# A Nanobody on a YCII-Related Domain: Reading the Interface Side Chain by Side Chain

The target is a YCII-related domain-containing protein from the Terrabacteria group: MAKYAFLFIDDGVDYQGAPTPEQQKVYADIFKWFETNGGRIVDGGAELQPTRTATTIRHPNGKATVMDGPFIEAKESVGGYTIFELPDREAAIALAKTWPGHAVEVRSLVEQRDDQNVPADLARR

The binder is a nanobody, and its starting sequence is: QVQLQESGGGLVQSGGSLRLSCAASRNINFLYTMGWYRQAPGNQRELVASIAYNGNTNYVDSVKGRFTISRDIAENTVYLQMNSLNPEDTAVYYCKGEFVIRRVAFDYWGKGTQVTVSS

Co-folded model of the target and the binder:
């Protein structure tokens, strides 16, 4: 068993208006997908606001810069996420293939770091 | 499909306590909000308490400090602890589960459990 992040990918549509009948059908299919697979969820995650509401902070040379918008300008963006516990990567991909929305990126969680241990007192700078 | 079943209602004297339970037939980890609503005869159904997926709670003013909503994700159950009950709390209490996507809500409702508070 391992934990997998399902990053649900939007197609660039701003979902502020009332949904069309076609959009309502997709939302109902997504709802049923979550109902069917809810037993495998360990963190329900969240739905994110559109990228136009994002703010990106970067730290070049240790100084913060603040920019309106997402960290990368792209048509597709992460619109939400859920964490599943599944037997293996093949099971995660098989589940992802049943996703009725636009797209999903599947990535395993880092659960154990066995190559590095840093004492907290070394983090002072 | 998720089905919600309330229990724990009944007759209690004023000042007494009851604990309502709402058992879900399946995992409720995907639901955005769970809540308790009540409806007295001749009145509209009103929110009593809700608990969001992140654990944040909300209460109607008339029950603050007397009622506590809680969630046991492992047991697929939501509870309403009702203390210091008074006759105005008499109603049918309903459990609601809500899933939200793109601000469109999909709801589950229980069938309700009667709470009667005698003076």
């Amino acid at each position: 068993m391992a934990k997998y992040a399902f990053l649900f990918i939007d197609d660039g549509v701003d979902y502020q208006g009332a949904p069309t009948p076609e959009q309502q059908k997709v939302y109902a299919d997504i709802f049923k997908w979550f109902e069917t697979n809810g037993g495998r969820i360990v963190d329900g995650g969240a739905e994110l606001q559109p990228t136009r509401t994002a703010t990106t902070i970067r730290h070049p040379n240790g100084k913060a810069t603040v920019m309106d918008g997402p960290f990368i300008e792209a048509k597709e963006s992460v619109g939400g996420y859920t964490i599943f516990e599944l037997p293996d990567r093949e099971a995660a991909i098989a589940l992802a293939k049943t996703w009725p929305g636009h797209a999903v990126e599947v990535r395993s969680l880092v659960e154990q770091r066995d190559d590095q241990n840093v004492p907290a007192d070394l983090a002072r700078r | 499909q998720v089905q919600l079943q309330e229990s724990g209602g009944g007759l209690v004297q004023s000042g007494g306590s009851l604990r309502l339970s709402c058992a879900a037939s399946r995992n409720i980890n995907f639901l955005y909000t769970m809540g308790w609503y009540r409806q007295a005869p001749g009145n509209q159904r009103e929110l009593v308490a809700s608990i969001a997926y992140n654990g944040n709670t909300n209460y109607v003013d008339s029950v603050k400090g007397r009622f506590t909503i809680s969630r046991d994700i492992a047991e697929n159950t939501v509870y309403l602890q009702m203390n210091s009950l008074n006759p105005e709390d008499t109603a049918v209490y309903y459990c609601k589960g809500e899933f939200v996507i793109r601000r469109v809500a999909f709801d589950y409702w229980g069938k309700g459990t009667q709470v009667t508070v005698s003076s």

Numbering is sequential along each chain. Nothing here has been measured in a lab: the structures are computed, and each effect is called from a structure prediction model's own judgement of the interface.

The site on the target has three characters. Its helical part offers a greasy, aromatic surface (Y27, A28, I30, F31, F34) that ends in the acidic E35 and the glycines G38 and G39. Two strand residues, D10 and E47, add negative charge. Loops supply Y15, P19, I41, G44 and G45.

In the starting model, the binder's CDR3 covers most of this. F99, I101, V104, F106 and Y108 meet the helices, while R102 reaches the acids. From CDR1, F30 sits on F31, F34 and E35, and N27 lies against the two glycines.

## CDR2 and the G44–G45 loop

The first mutant carries Y53N and I101V. In the starting design, Y53 of CDR2 rests on target A46, and I101 of CDR3 lies against Y27 and I30. With both changes in place, the binder appears to match the best design so far, which stays the start. N53 now only grazes G44 and G45, and V101 keeps Y27 but gives up I30. Valine is still greasy, which may be why the smaller side chain is tolerated.

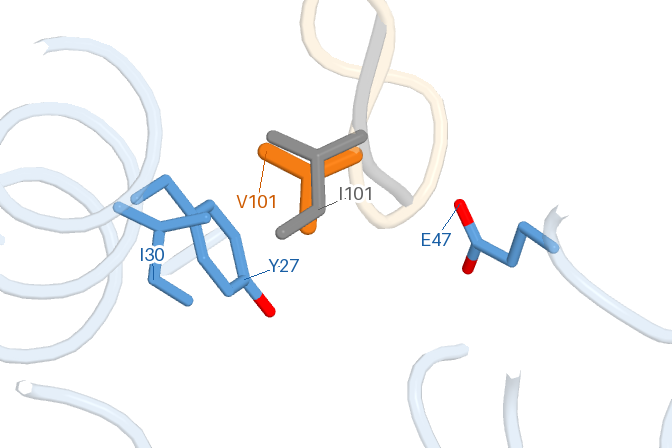
Close-up of I101V near target residues Y27, I30 and E47, with the old side chain in gray, the new one in orange and the target in blue. Throughout, dashed lines are the polar contacts of just the one model drawn; some don't hold up in repeat predictions, and the text doesn't count them.

The next mutant makes Y53→N alone, removing the same contact with A46. Model output for Y53N: unaltered binding to the target. The asparagine side chain now hydrogen-bonds to the backbone of G45, a polar contact that perhaps offsets the lost tyrosine. The change is not carried forward.

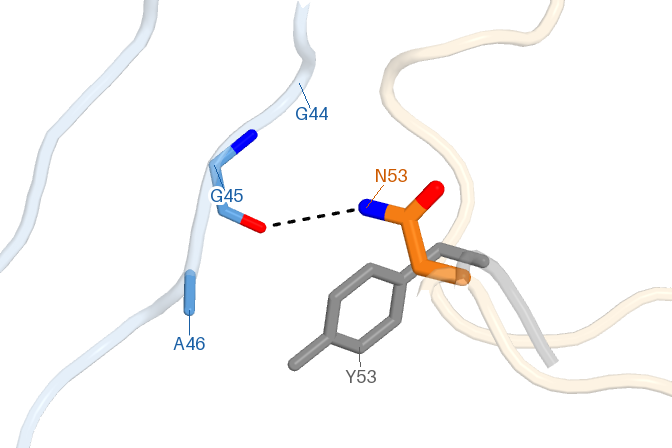
Close-up of Y53N beside target residues G44, G45 and A46.

## F30, R102 and their neighbours

Four changes come together here: F30R, V100R, R102M and F106Y. F30 sits on F31, F34 and E35, and V100 just reaches E47. R102 forms a salt bridge with D10 and E47, leans on Y15 and Y27, and hydrogen-bonds to E47 through its backbone. F106 covers Y27, A28 and F31. The interaction between the target and this variant is predicted to suffer, so the best design so far is unchanged. The model settles on no reliable pose, so there are no new contacts to read. Methionine has no charge to offer D10 and E47, which may contribute, but the four effects cannot be separated.

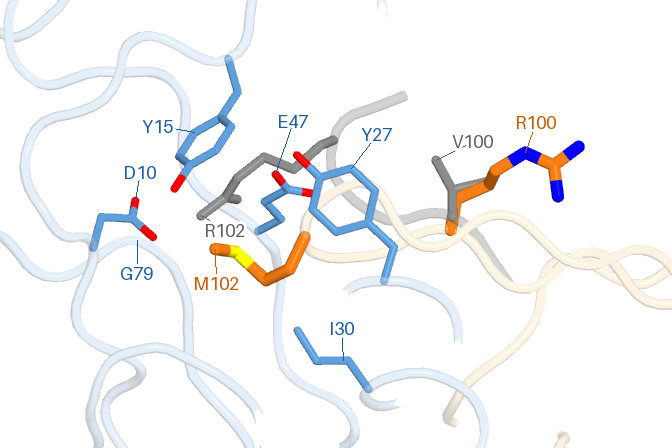
Close-up of R102M and V100R, laid onto the earlier design's pose, with target residues D10, Y15, Y27, I30, E47 and G79.

Another four-change mutant combines F30L, I101Y, R102G and Y108F. The old F30, I101 and R102 make the contacts already described, while Y108 rests on F31 and hydrogen-bonds to E35. Modeling suggests that, upon these changes, the binder loses a great deal of affinity for the target, and none is kept. Again the pose cannot be trusted. Glycine has no side chain with which to form the salt bridge, and phenylalanine lacks the hydroxyl of Y108; either loss could matter, and the mutant does not say which.

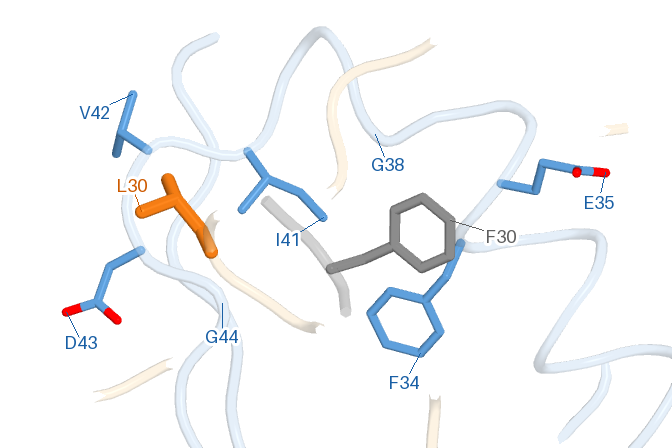
Close-up of F30L, laid onto the earlier design's pose, with target residues F34, E35, G38, I41, V42, D43 and G44.

## The CDR3 tip and the CDR1 loop

A105→S changes a CDR3 residue that has no steady contact with the target. With A105S in place, the binder appears to outbind the best design so far, and the change is carried forward. S105 touches nothing steadily either. Elsewhere, Y108 now also rests against E35, while N29 of CDR1 loses its hydrogen bond to the backbone of I41 and its contact with that residue. These mixed shifts do not explain the gain.

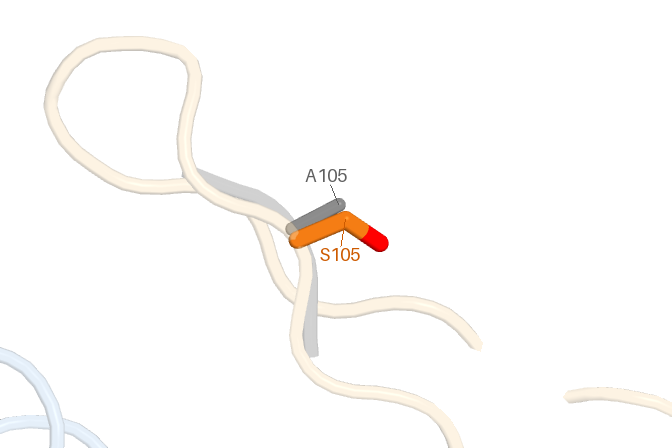
Close-up of A105S, with no target residue close enough to be drawn.

On this new background, a mutant takes R26K, F30I, R103L and F106Y. R26 in CDR1 hydrogen-bonds to the backbone of T36, F30 and F106 hold their aromatic contacts, and R103 only brushes Q16. Model output for the four changes: strongly impaired binding to the target. The best design so far stands. No dependable pose emerges, so the contacts cannot explain the loss. One suspect is F30I, which removes an aromatic ring from an aromatic neighbourhood.

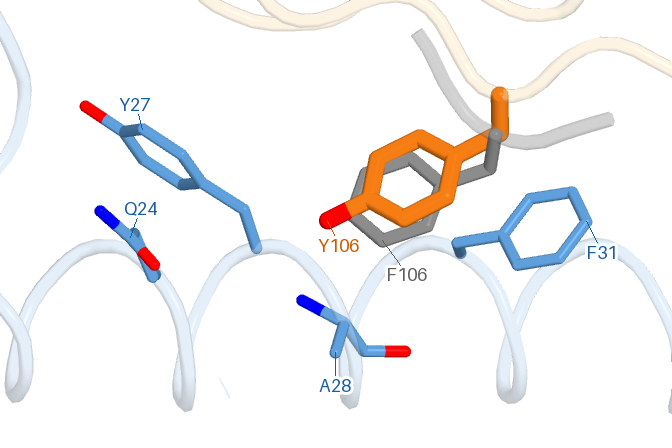
Close-up of F106Y near target residues Q24, Y27, A28 and F31.

Y53→N returns on the improved background, where Y53 has no steady contact to lose. The interaction between the target and the Y53N variant is predicted to be unaffected, and the change is again left out. N53 makes only a passing contact with G45, which fits a small effect.

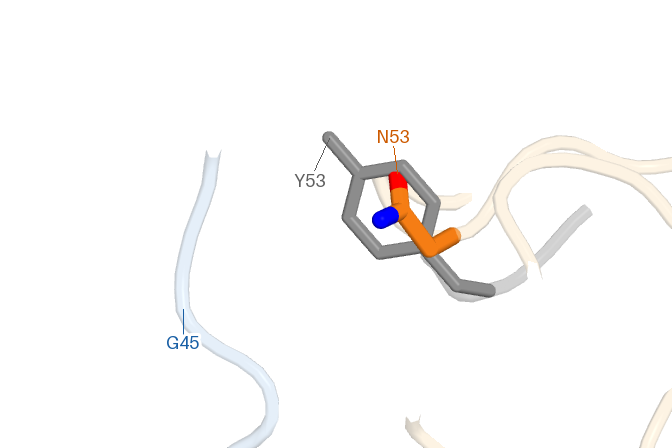
Close-up of Y53N beside target residue G45.

The next mutant pairs F30I with R103K. F30 covers F31, F34 and E35; R103 has its slight contact with Q16. Modeling suggests that, upon this pair of changes, the binder loses much of its affinity for the target, so neither is kept. I30 retains only F34, K103 reaches nothing steadily, and N27 lets go of G39. Isoleucine is greasy but not aromatic, so it may be a poor stand-in for phenylalanine here, though R103K is not ruled out.

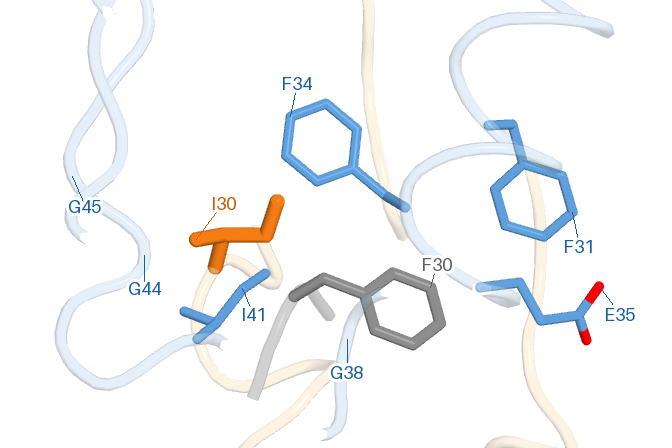
Close-up of F30I among target residues F31, F34, E35, G38, I41, G44 and G45.

T33S and R103G come next. T33 in CDR1 has no steady contact, and R103 still only brushes Q16. With both in place, the binder appears to outbind the best design so far, and both join A105S. Neither S33 nor G103 touches the target steadily. The contacts leave the gain unexplained and do not divide it between the two changes.

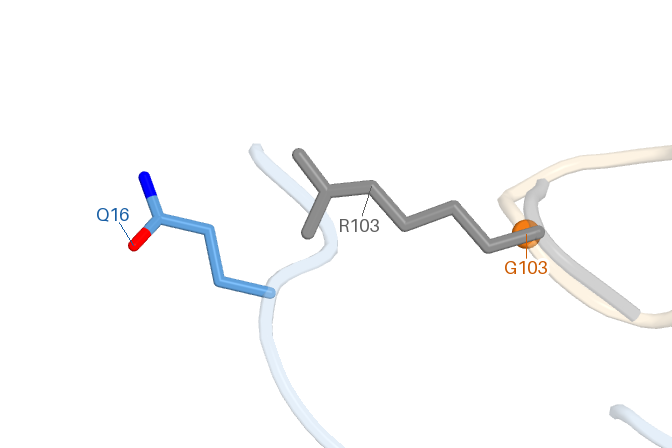
Close-up of R103G near target residue Q16.

## CDR1 beside the glycines

N27→Y puts a large aromatic side chain where N27 lies against G38 and G39. Model output for N27Y: severely impaired binding to the target. The best design so far is kept. The binder shifts in its pose: its new Y27 sits on I41 instead of the glycines, and F30 gains G44. Q1 loses E35, and the hydrogen bonds to E35 from the V2 backbone and from Y108 disappear. The larger side chain may not fit this arrangement.

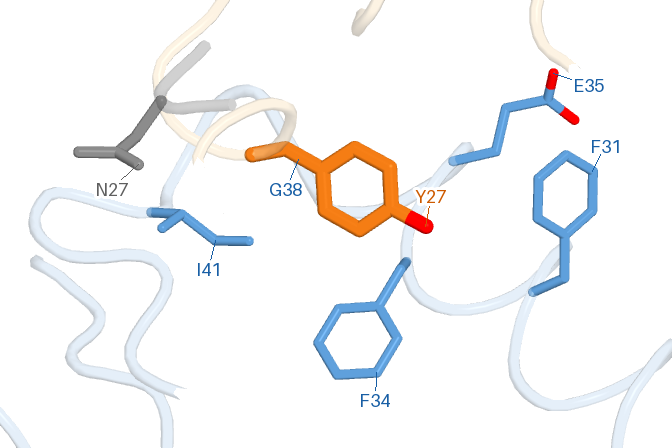
Close-up of N27Y, with the old binder laid onto the new pose, near target residues F31, F34, E35, G38 and I41.

A mutant within CDR3 takes F99M, I101V, V104P and F106K. F99 sits on F31 and F34, I101 on Y27 and I30, V104 on P19 and Y27, and F106 on Y27, A28 and F31. The interaction between the target and this variant is predicted to suffer badly, and nothing is carried forward. No pose is reliable enough to interpret. Lysine would bring a charge to a greasy surface, a plausible cost, but the other changes share the blame.

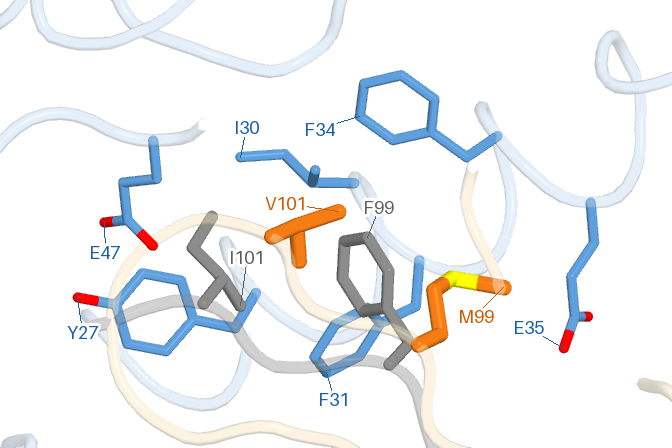
Close-up of I101V and F99M near target residues Y27, I30, F31, F34, E35 and E47.

N27Y then appears with Y53N. N27 still lies on G38 and G39, and Y53 has only a slight contact with A46. Modeling suggests that, upon these two changes, the binder loses affinity for the target by a wide margin, so the best design so far remains. The pose moves again. The binder's Y27 meets G38 and I41, while N53 holds nothing steadily. Backbone hydrogen bonds from V2 to E35 and from R102 to E47 are lost, as is the one from Y108 to E35. As with N27Y alone, the bulkier residue may displace good contacts.

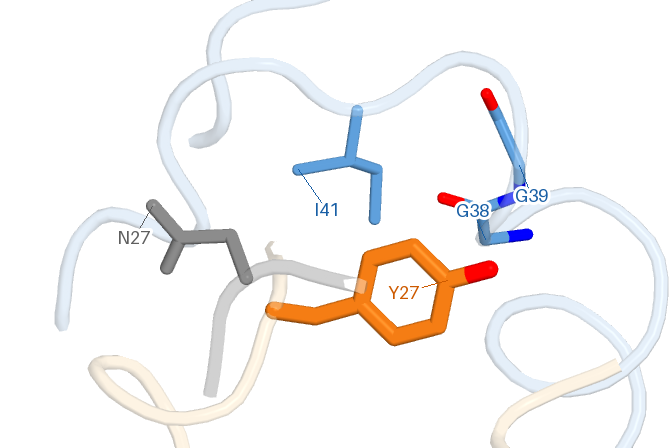
Close-up of N27Y, with the old binder laid onto the new pose, near target residues G38, G39 and I41.

## CDR3 over the helices

I101F and F106V trade size between two greasy positions: I101 sits on Y27 and I30, F106 on Y27, A28 and F31. With both in place, the binder appears to underperform the best design so far by a large margin, and neither is kept. The pose is too uncertain to read. Both new residues are still greasy, so size and shape may matter as well as polarity.

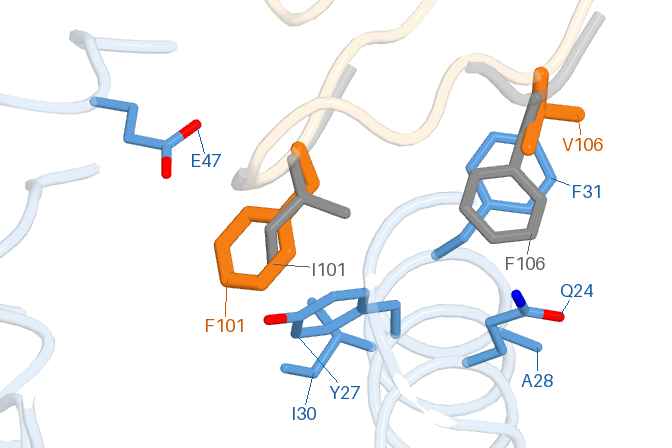
Close-up of I101F and F106V near target residues Q24, Y27, A28, I30, F31 and E47.

F99→Y adds one hydroxyl to a ring that rests on F31 and F34. Model output for F99Y: impaired binding to the target. F99 therefore stays. Y99 touches the same two residues, so the contact list does not explain the loss; a polar group among greasy neighbours is a possible reason.

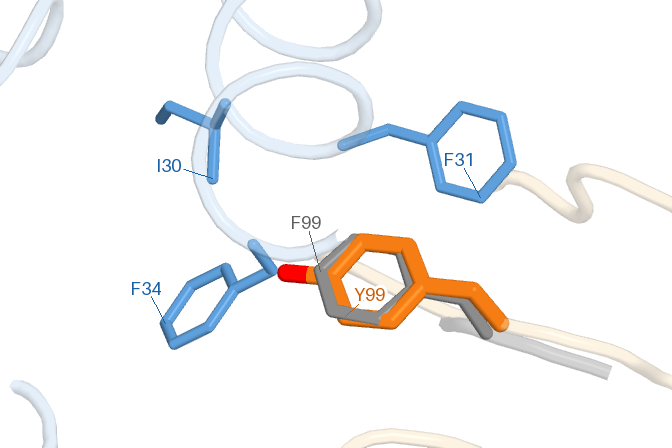
Close-up of F99Y against target residues I30, F31 and F34.

## CDR1, CDR2 and CDR3 together

This mutant combines N27Y, Y32T, Y53N and I101V. N27 lies on G38 and G39, Y32 in CDR1 has no steady contact, Y53 grazes A46, and I101 meets Y27 and I30. The interaction between the target and this variant is predicted to benefit, and all four changes are carried forward. The binder's Y27 now stays on both glycines, and N53 hydrogen-bonds to the backbone of G45. V101 keeps target Y27, N29 gains a hydrogen bond to the backbone of G38, and F99 gains I30. T32 touches nothing steadily. N27Y fared badly alone and with Y53N, so its companions seem to matter, but whether Y32T, I101V or both make the difference is not isolated.

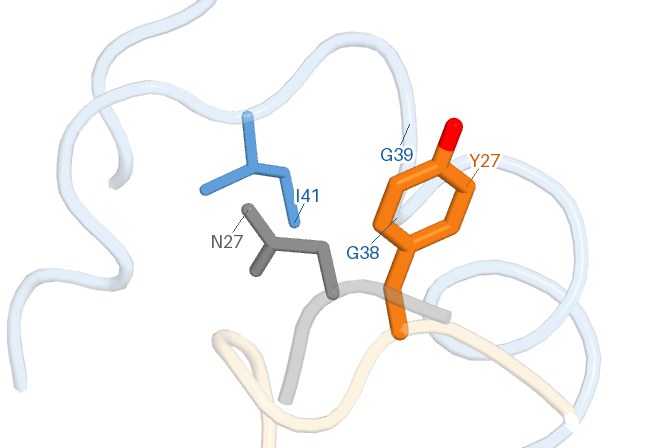
Close-up of N27Y near target residues G38, G39 and I41.

Y27F and R102G are tried on that design. The binder's Y27 lies on G38 and G39; R102 holds its salt bridge with D10 and E47, its contacts with Y15 and Y27, and its backbone hydrogen bond to E47. Modeling suggests that, upon these changes, the binder loses affinity for the target heavily, and both are dropped. F27 keeps both glycines, and V101 even gains I30. G102 retains only the backbone hydrogen bond. Losing the positive charge opposite two acids is the likelier cause, though Y27F is not cleared.

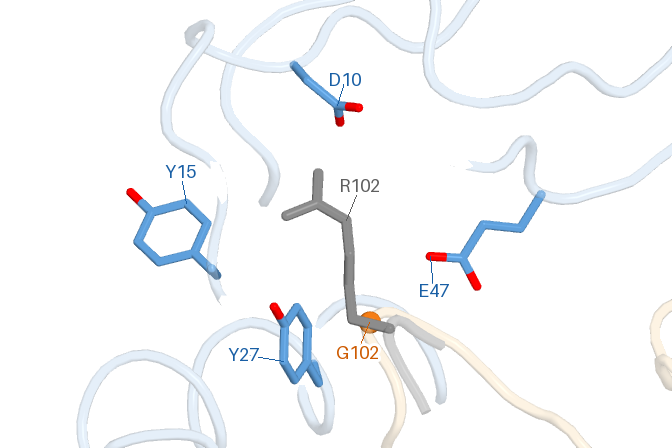
Close-up of R102G near target residues D10, Y15, Y27 and E47.

V104→W enlarges a side chain that rests on P19 and Y27. With V104W in place, the binder appears to fall far short of the best design so far, and valine is retained. W104 keeps both contacts and adds Q24, but Y108 loses its hydrogen bond to E35. The extra bulk may disturb the surrounding fit, so more contact at one position need not help overall.

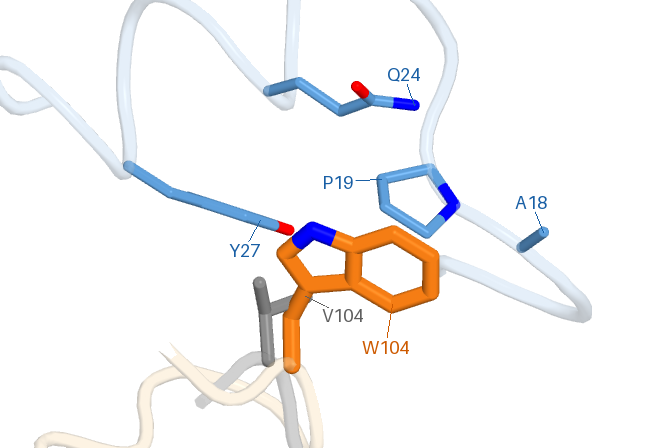
Close-up of V104W near target residues A18, P19, Q24 and Y27.

One more mutant takes Y27E, N53L, F106R and Y108N. The binder's Y27 lies on the glycines, N53 hydrogen-bonds to the backbone of G45, F106 covers Y27, A28 and F31, and Y108 rests on F31 while hydrogen-bonding to E35. Model output for the four changes: drastically impaired binding to the target. None is kept. E27 still meets both glycines, and L53 moves to G44 without the hydrogen bond. R106 holds only F31, and N108 scarcely reaches it. A charged residue in place of F106 probably suits this greasy surface poorly, but the loss is shared among four changes.

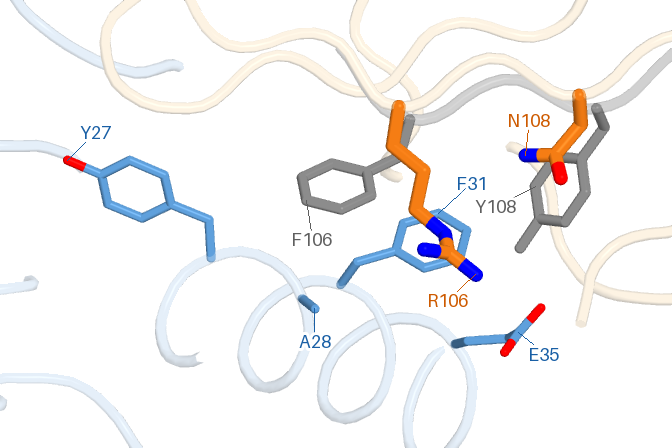
Close-up of F106R and Y108N near target residues Y27, A28, F31 and E35.

The best design overall is therefore the one carrying N27Y, Y32T, T33S, Y53N, I101V, R103G and A105S, predicted to bind far better than the start: QVQLQESGGGLVQSGGSLRLSCAASRYINFLTSMGWYRQAPGNQRELVASIANNGNTNYVDSVKGRFTISRDIAENTVYLQMNSLNPEDTAVYYCKGEFVVRGVSFDYWGKGTQVTVSS

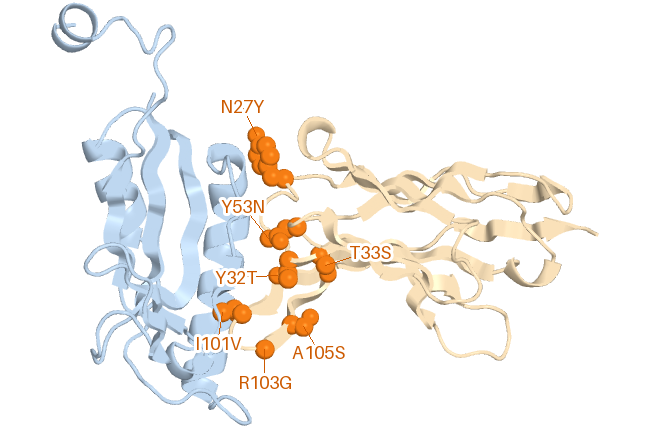
The whole final complex, with the target in pale blue, the binder in pale orange and the side chains that differ from the start as orange spheres.

## What this target wants from a binder

The predictions favor an aromatic and greasy CDR3 face over the target's helices. F99 is the clearest case, since even the added hydroxyl of tyrosine is predicted to cost binding. F106 and, from CDR1, F30 look equally worth keeping: every replacement tried falls in a losing mutant, though never alone. Position 101 accepts valine in place of isoleucine, while tyrosine and phenylalanine appear only in losing combinations. V104 should stay modest in size, as tryptophan alone is heavily penalised.

Opposite D10 and E47, the predictions favor a positive charge. R102 supplies it, and both mutants that swap it for methionine or glycine lose, always with other changes present. Y108, which pairs a ring on F31 with a hydrogen bond to E35, also seems worth keeping, on similarly shared evidence.

The edges are more forgiving. Asparagine at 53 does no harm alone and can reach the backbone of G45. Tyrosine at 27 can lie on G38 and G39, but it is favored only in the company of other changes. Position 103 needs no arginine, since glycine there is part of an improved design. What to avoid is charge on the aromatic patch, excess bulk at 104, and any assumption that a change which fails in one background must fail in all of them.